# Designing an antibody against a nucleotidyltransferase domain protein

The target is a polymerase beta nucleotidyltransferase domain-containing protein from Candidatus Gottesmanbacteria, and the sequence here may be a single domain of it.

Target sequence: MVPISQEKIHDLCKKNDIAFLGVFGSAARDEYKGDSDVDLLVRYARPKGLFEHSGVALAFESLFGRKVDLVTDGALSKYIRTNVYRDLKPLYGKLQS

The starting binder is an antibody Fv: VH: QVQLQQPGAELVKPGASVKLSCKASGYTFTSYRMHWVKQRPGRGLEWIGRINPRLLSTAYNEKFKSKATLQVDKPSSTAYMQLSSLTSEDSAVYYCAREDRYRTYSVDYWGQGTTLTVSS VL: QAVVTQESALTTSPGETVTLTCRSSTGISGDGYYVNWVQEKPDHLFTGLIGGNNIRVPGVPARFSGSLIGDKAALTITGGQTEDEAIYFCALLGDDFLVFGGGTKLTVL

Modelled complex:
């Protein structure tokens, strides 16, 4: 994982109405190599349009210095959902029921 | 070298389902997102959705969320789109198209399209 | 919800420079998406020309260029050729969407 300031992550999440941000996939399993994409799960505090969501993805790409896959719960395939939650490492906020 | 191979035509009856295929070759299948696009005369191009073959994550045009299901088979480098509850409105040419999100940020290579005819 | 609008048709002659435009109801700003240009030739032959607003897909002739001008996107064909007669679609490519314009029929006489 590229070292990233917790302050910068928190500021970006707050600016974009993010309730939860977590990392999963190779980065969460410490299998991250060089130029791999960073897989992020996001939950918003209020609905985001598709253009807004794409803009948030670009902002995290700028922050991490590499491509990110920014995925909402509804975009997760049912075939990978259990694995995503198993690997999930929080970066911001908490998973609440 | 990059090729997206689609069957030329499919003939199906109303009410049925169909699974359209798109076989990719000449590149690393899991590194590129795949889009599906519908074309009808006078209606232009309509985006149906896309799938990330690595994560199996999807995004759909709201109009098609209850109509289309996107899938992949990684071992065969093949993308699939299933269309359900077919009507004459589903008669169209359907394309798969590859997205390069790293160098050109483009939908660069397209299949030749499958002409779907829904007829009783 | 964005509505993407293009000229329905344009006519040019071999050797001339022609510019096709692409606009959106909220203006083309590039924030959250990239403009794409795609060419359709007869028998449903689609080829990506431009992505990232102005990045030519490898193999596309240098006479094709993309740009953002004011609140619009543009595809410029410098020194057009008879083989450039085609339908040209602009599209807005985001992380979770792809929105096409209506397409411009370019005739080369």
């Amino acid at each position: 994982m590229v070292p990233i300031s917790q302050e910068k992550i928190h500021d970006l999440c707050k600016k974009n109405d993010i309730a939860f941000l977590g990392v999963f996939g190779s980065a969460a399993r410490d299998e991250y190599k060089g130029d791999s994409d960073v897989d992020l799960l996001v939950r918003y505090a209020r609905p985001k349009g598709l253009f807004e969501h794409s803009g948030v993805a670009l902002a995290f790409e700028s922050l991490f210095g590499r491509k990110v896959d920014l995925v909402t719960d509804g975009a997760l395939s049912k075939y990978i959902r259990t694995n995503v939650y198993r690997d999930l490492k929080p970066l911001y906020g908490k998973l609440q029921s | 070298q990059v090729q997206l191979q689609q069957p030329g035509a499919e003939l199906v009856k109303p009410g049925a389902s169909v699974k359209l295929s798109c076989k990719a070759s000449g590149y690393t299948f899991t590194s590129y997102r795949m889009h599906w696009v519908k074309q009808r005369p006078g209606r232009g191009l309509e985006w149906i959705g896309r799938i990330n073959p690595r994560l199996l994550s999807t995004a759909y045009n709201e109009k098609f969320k209850s109509k289309a299901t996107l899938q992949v088979d990684k071992p065969s480098s093949t993308a699939y789109m299933q269309l359900s509850s077919l009507t004459s409105e589903d008669s169209a040419v359907y394309y798969c198209a590859r997205e390069d999100r790293y160098r050109t940020y483009s939908v660069d290579y397209w299949g030749q399209g499958t002409t779907l005819t829904v007829s009783s | 919800q964005a509505v993407v609008t293009q000229e329905s048709a344009l006519t040019t002659s071999p050797g001339e420079t022609v510019t096709l435009t692409c606009r959106s109801s909220t203006g083309i700003s590039g924030d959250g998406y990239y403009v794409n240009w795609v060419q359709e030739k007869p028998d449903h032959l689609f080829t990506g020309l431009i992505g990232g607003n102005n990045i030519r897909v490898p193999g596309v002739p240098a006479r094709f260029s993309g740009s953002l001008i004011g609140d619009k996107a543009a595809l410029t064909i410098t020194g057009g050729q008879t083989e450039d007669e085609a339908i040209y679609f602009c599209a807005l490519l985001g992380d979770d969407f792809l929105v096409f314009g209506g397409g411009t029929k370019l005739t080369v006489l």

Numbering is sequential along each chain shown. The site on the target combines a charged patch on strands and loops (Asp37, Asp39, Lys67 and Asp69) with a helix bearing Leu50, Phe51, His53 and Ser54. The heavy chain starts mainly over the charged patch, and the light chain against the helix. All structures and effects on binding described here are computed, not measured.

## 1. Light-chain position 96

The first variant has serine in place of Asp96, a light-chain CDR-L3 residue that rests against the target's His53 and hydrogen-bonds to it. After this mutation, the antibody is predicted to bind more tightly than the starting design.

The serine trades His53 for a backbone hydrogen bond to target Ser54. Elsewhere, heavy-chain Trp47 now meets target Leu50, and light-chain Val99 meets target Phe51. A smaller, neutral residue may let the antibody settle closer to the helix. This becomes the best design so far.

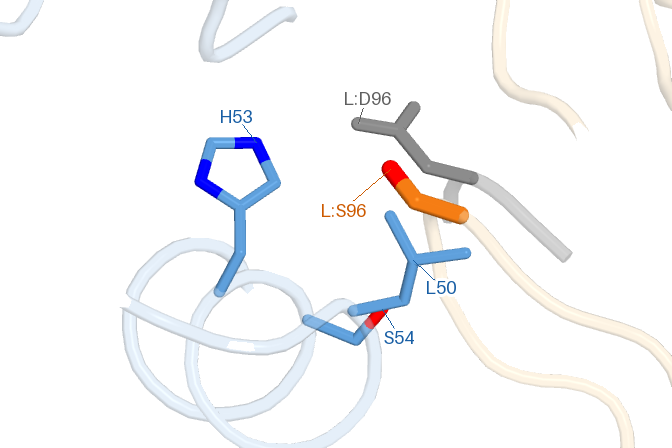
Serine (orange) in place of light-chain Asp96 (gray), with target Leu50, His53 and Ser54 (blue). Each close-up shows one of several predicted models, with close polar atoms joined by dashes; a bond that most other predictions lack is treated as absent in the text.

## 2. Heavy-chain position 105

Tryptophan goes in place of heavy-chain Tyr105, which lies against target Lys67 from CDR-H3. In the prediction, this variant looks like a far worse binder than the best design so far.

No reliable binding pose emerges. The larger ring may not fit beside the lysine, though there are no contacts to confirm this. Tyrosine stays.

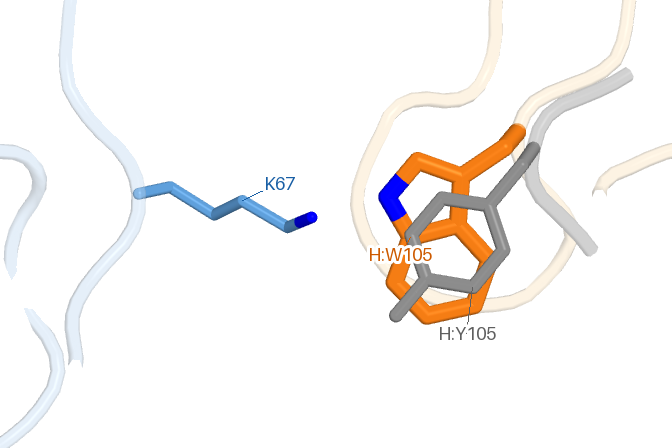
Tryptophan in place of heavy-chain Tyr105, with target Lys67.

## 3. Heavy-chain position 102

This variant has leucine in place of heavy-chain Tyr102, a CDR-H3 residue that hydrogen-bonds to target Asp37 and leans on both Asp37 and Lys67. Under this mutation, interaction with the target is expected to be strongly disfavoured.

The antibody's placement becomes uncertain. Leucine has neither a flat ring nor a side-chain hydrogen-bond donor, and this polar spot may need one or both. The mutation is dropped.

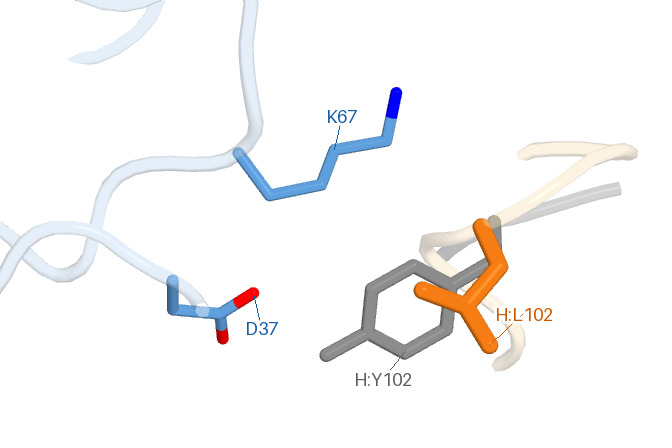
Leucine in place of heavy-chain Tyr102, with target Asp37 and Lys67.

## 4. Heavy-chain position 57

Valine goes in place of heavy-chain Ser57, which touches target Val71 from CDR-H2. If this mutation were made, binding would be expected to stay about the same.

Valine also touches Val71, but heavy-chain Arg54 loses its salt bridge to target Asp37, and heavy-chain Thr58 its backbone hydrogen bond to target Ala75. Better hydrophobic contact may offset those losses. Serine is retained.

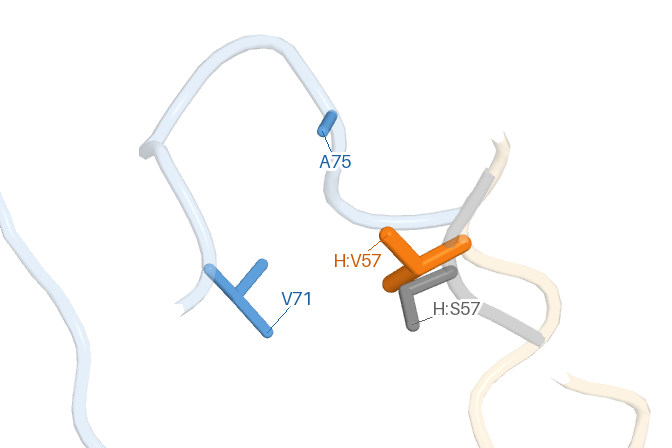
Valine in place of heavy-chain Ser57, with target Val71 and Ala75.

## 5. Heavy-chain position 54

Here glycine stands in place of heavy-chain Arg54, the CDR-H2 residue that forms salt bridges with target Asp37, Asp39 and Asp69. After this mutation, the antibody is predicted to bind much more loosely.

The complex cannot be modelled with confidence. Glycine removes the positive charge facing the clustered carboxylates and may also loosen the loop. Arginine stays.

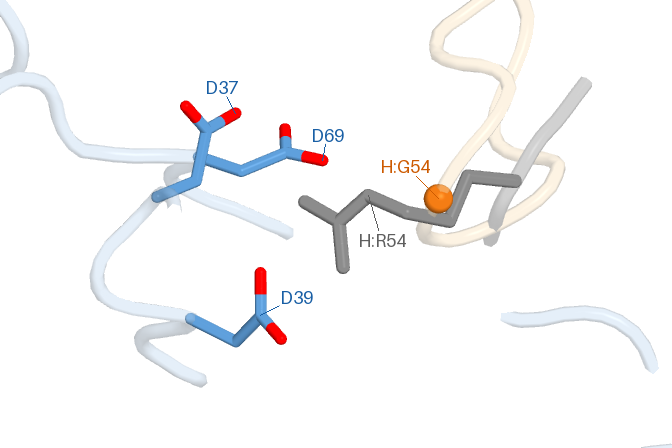
Glycine in place of heavy-chain Arg54, with target Asp37, Asp39 and Asp69.

## 6. Light-chain position 94

Serine goes in place of light-chain Gly94, which only grazes target Ser54 from CDR-L3. As modelled, this variant looks like a much poorer binder than the best design so far.

It has no dependable pose, and so faint a contact does not explain the loss. The loop may need a backbone shape that glycine adopts more easily than serine. Glycine is kept.

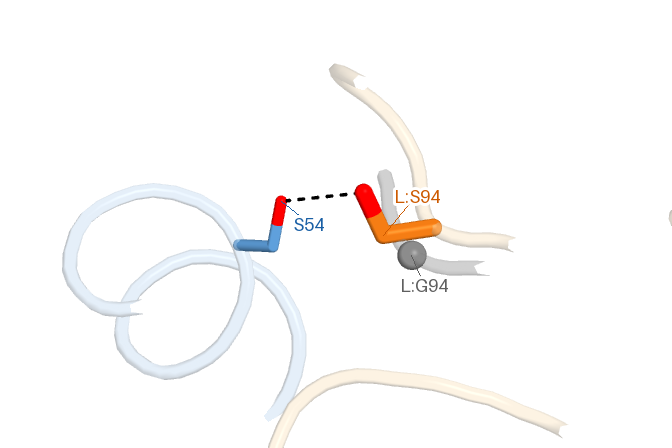
Serine in place of light-chain Gly94, with target Ser54.

## 7. Heavy-chain position 52

This variant has tyrosine in place of heavy-chain Asn52, a CDR-H2 residue hydrogen-bonded to target Asp69. Under this mutation, the interaction is predicted to be heavily disfavoured.

No convincing complex forms in the model. Heavy-chain Arg33, Arg54 and Leu55 also gather around that aspartate, so there is probably little room for a ring. Asparagine remains.

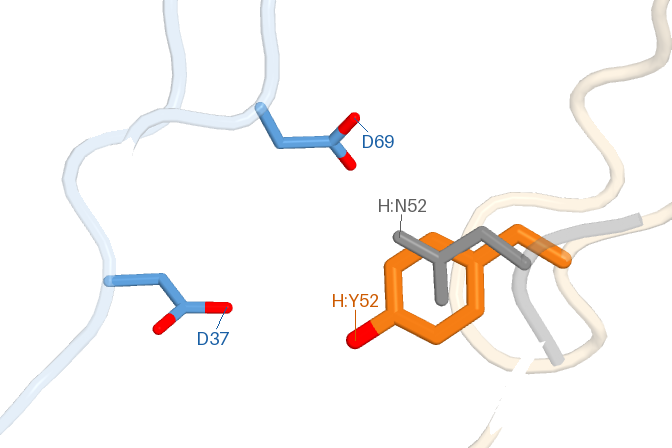
Tyrosine in place of heavy-chain Asn52, with target Asp37 and Asp69.

## 8. Heavy-chain position 105 and light-chain position 31

Two mutations come together: aspartate in place of heavy-chain Tyr105, which rests on target Lys67, and threonine in place of light-chain Asp31, a CDR-L1 residue with no consistent target contact. If both were made, binding would be expected to improve.

The new aspartate forms a salt bridge with Lys67, while the threonine just brushes target Gly55. Pairing with the lysine's charge plausibly suits this spot better than tryptophan's bulk, but neither mutation is tested alone, so the credit cannot be assigned. Both are carried forward.

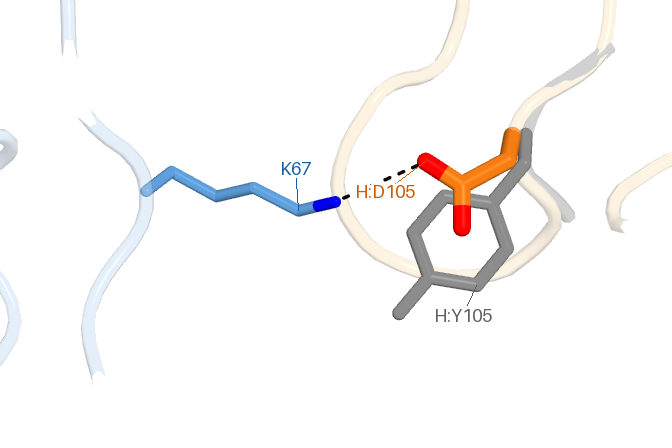
Aspartate in place of heavy-chain Tyr105, with target Lys67.

## 9. Heavy-chain position 55 and light-chain position 92

Tyrosine goes in place of heavy-chain Leu55, which sits against target Asp39 and Asp69 from CDR-H2. Methionine goes in place of light-chain Leu92, a CDR-L3 residue that by now has no stable target contact. After these mutations, the antibody is predicted to bind far more loosely.

Its position on the target is unresolved. Tyrosine may crowd the acidic patch, or methionine may disturb CDR-L3. Neither is kept.

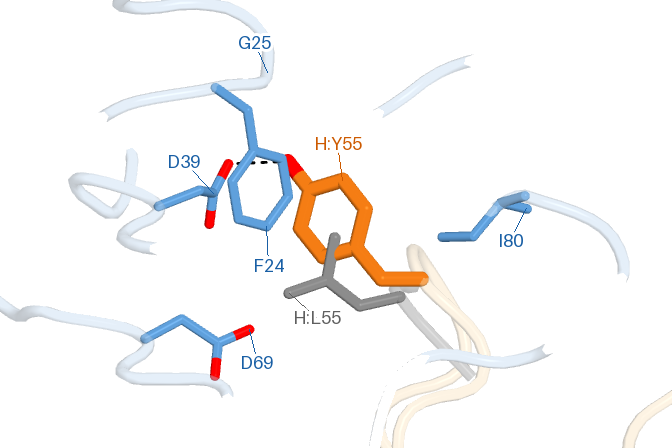
Tyrosine in place of heavy-chain Leu55, with target Phe24, Gly25, Asp39, Asp69 and Ile80.

## 10. Heavy-chain position 101

This variant has lysine in place of heavy-chain Arg101 in CDR-H3. The arginine forms salt bridges with target Asp37 and Glu61, lies along target Lys67 with a backbone hydrogen bond to it, and hydrogen-bonds to the backbone of target Val68. The lysine variant looks, by computation, like a far worse binder than the best design so far.

Although the charge is preserved, no trustworthy pose results. Reaching all these partners probably takes arginine's longer side chain and broad guanidinium group. Arginine stays.

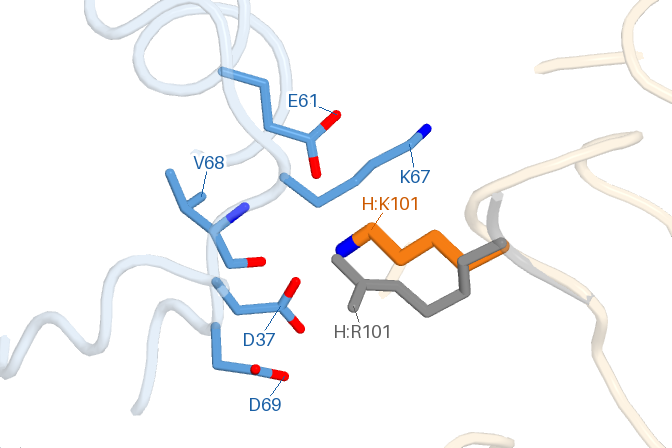
Lysine in place of heavy-chain Arg101, laid onto the earlier design's pose, with target Asp37, Glu61, Lys67, Val68 and Asp69.

## 11. Heavy-chain position 33

Histidine goes in place of heavy-chain Arg33, which forms a salt bridge from CDR-H1 to target Asp69. Under this mutation, the interaction is expected to be disfavoured.

Histidine scarcely reaches Asp69, and heavy-chain Arg101 no longer presses against target Lys67. The likely cause is that a shorter, mostly neutral side chain cannot maintain the salt bridge. The mutation is dropped.

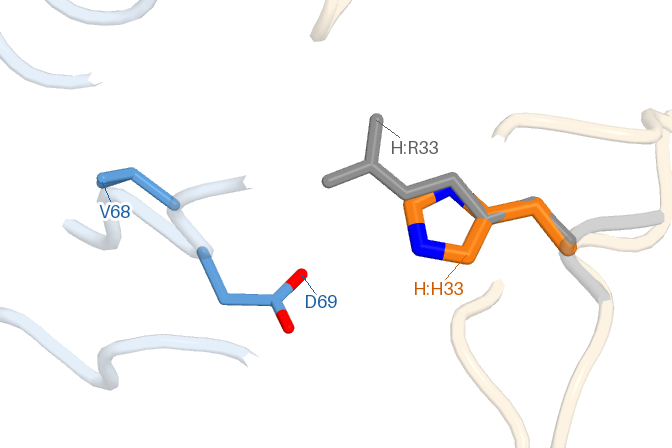
Histidine in place of heavy-chain Arg33, with target Val68 and Asp69.

## 12. Heavy-chain position 55 and light-chain position 99

This variant has glycine in place of heavy-chain Leu55 and isoleucine in place of light-chain Val99. The leucine contacts target Asp39 and Asp69, and the valine, in CDR-L3, contacts target Phe51. If both mutations were made, predicted binding would be severely compromised.

The model gives no clear binding arrangement. Glycine may leave a gap, or isoleucine may crowd Phe51. Together with variant 9, this hints that leucine's size suits its position, but each variant carries a second mutation that could be responsible. Neither change is adopted.

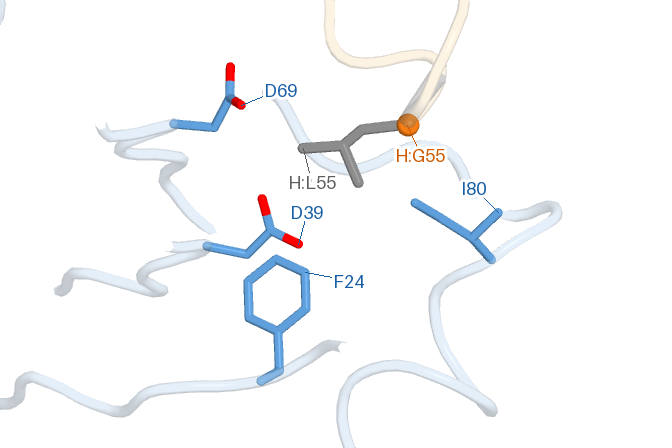
Glycine in place of heavy-chain Leu55, laid onto the earlier design's pose, with target Phe24, Asp39, Asp69 and Ile80.

## 13. Heavy-chain position 102

Histidine goes in place of heavy-chain Tyr102, which still hydrogen-bonds to target Asp37 and leans on Asp37 and Lys67. After this mutation, the antibody is predicted to bind more tightly.

Histidine keeps the hydrogen bond and the Lys67 contact but no longer presses on Asp37. Given the leucine result, the position seems to favour a ring that can donate a hydrogen bond, and the smaller ring may fit more easily. This becomes the best design so far.

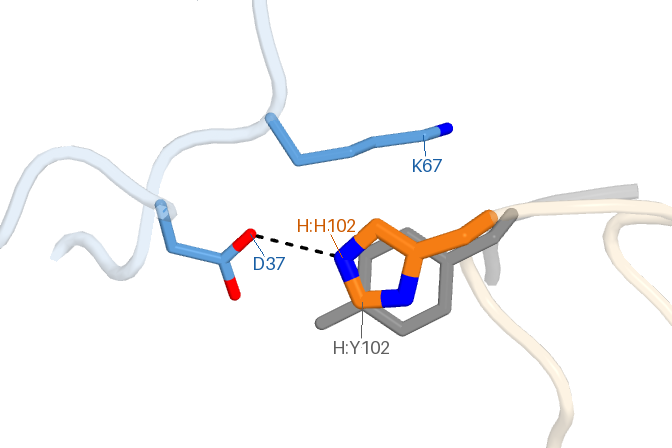
Histidine in place of heavy-chain Tyr102, with target Asp37 and Lys67.

## 14. Light-chain position 95

Here histidine stands in place of light-chain Asp95, a CDR-L3 residue that touches target Ser54 and Ala57 and makes a backbone hydrogen bond to Ser54. In the prediction, this variant looks like a better binder than the best design so far.

Histidine keeps those contacts, reaches target Leu70, and hydrogen-bonds to the backbones of target Val68 and Leu70. Linking the target's helix and strand probably outweighs the loss of the backbone bond between heavy-chain Thr58 and target Ala75. The mutation is carried forward.

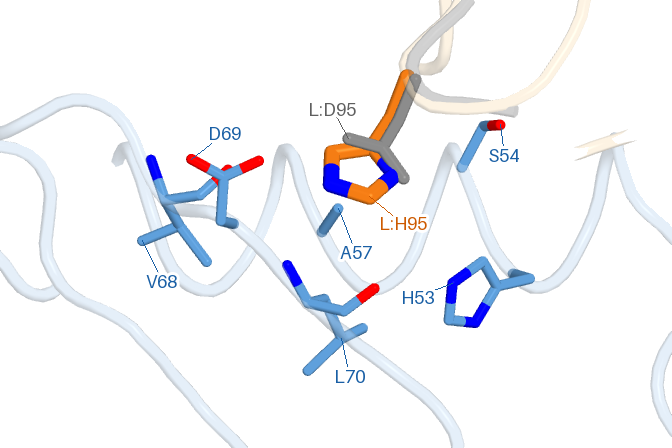
Histidine in place of light-chain Asp95, with target His53, Ser54, Ala57, Val68, Asp69 and Leu70.

## 15. Heavy-chain position 57

Alanine goes in place of heavy-chain Ser57, which lies against target Val71. Under this mutation, the interaction is expected to be essentially unaffected.

Alanine keeps the contact. Since serine, valine and alanine fare alike, the hydroxyl appears to matter little. Serine stays.

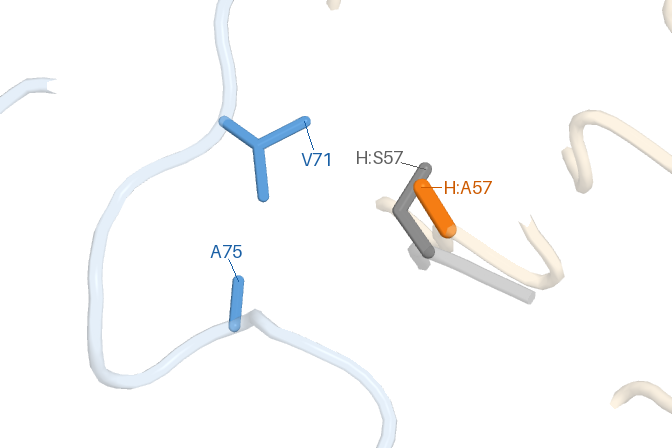
Alanine in place of heavy-chain Ser57, with target Val71 and Ala75.

## The final design

The best design overall is variant 14: VH: QVQLQQPGAELVKPGASVKLSCKASGYTFTSYRMHWVKQRPGRGLEWIGRINPRLLSTAYNEKFKSKATLQVDKPSSTAYMQLSSLTSEDSAVYYCAREDRHRTDSVDYWGQGTTLTVSS VL: QAVVTQESALTTSPGETVTLTCRSSTGISGTGYYVNWVQEKPDHLFTGLIGGNNIRVPGVPARFSGSLIGDKAALTITGGQTEDEAIYFCALLGHSFLVFGGGTKLTVL

Its heavy chain has histidine in place of Tyr102 and aspartate in place of Tyr105. Its light chain has threonine in place of Asp31, histidine in place of Asp95 and serine in place of Asp96. It is predicted to bind far better than the starting design, with a confidently modelled interface.

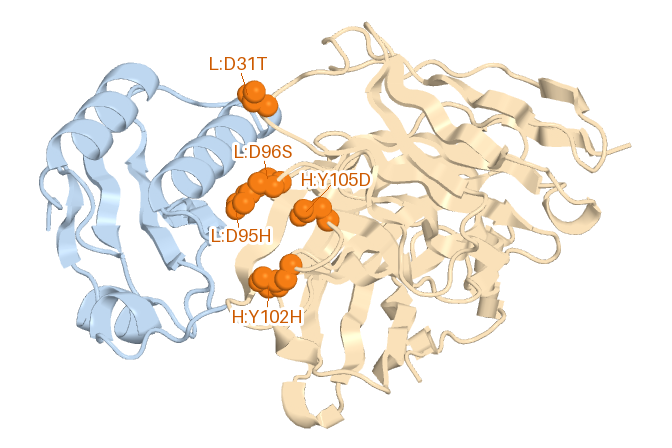
The final complex, with the target pale blue, the antibody pale orange and side chains that differ from the start as orange spheres.

## What this target wants from a binder

Against the target's Asp37, Asp39, Glu61 and Asp69, the predictions favour arginines at heavy-chain positions 33, 54 and 101. Supporting these are compact hydrogen-bonding residues, heavy-chain Asn52 and His102, and probably heavy-chain Leu55. An aspartate at heavy-chain position 105 appears to suit target Lys67.

Along the helix, they favour glycine, histidine and serine at light-chain positions 94, 95 and 96. The target's Leu50 and Phe51 are covered by hydrophobic side chains, including heavy-chain Trp47 and light-chain Phe97 and Val99. Heavy-chain position 57 accepts each small residue tried.

The predictions argue against shortening the arginines, even to lysine at heavy-chain position 101. They also disfavour added bulk at heavy-chain positions 52 and 105, a purely aliphatic side chain at heavy-chain position 102, and even a side chain as small as serine's at light-chain position 94.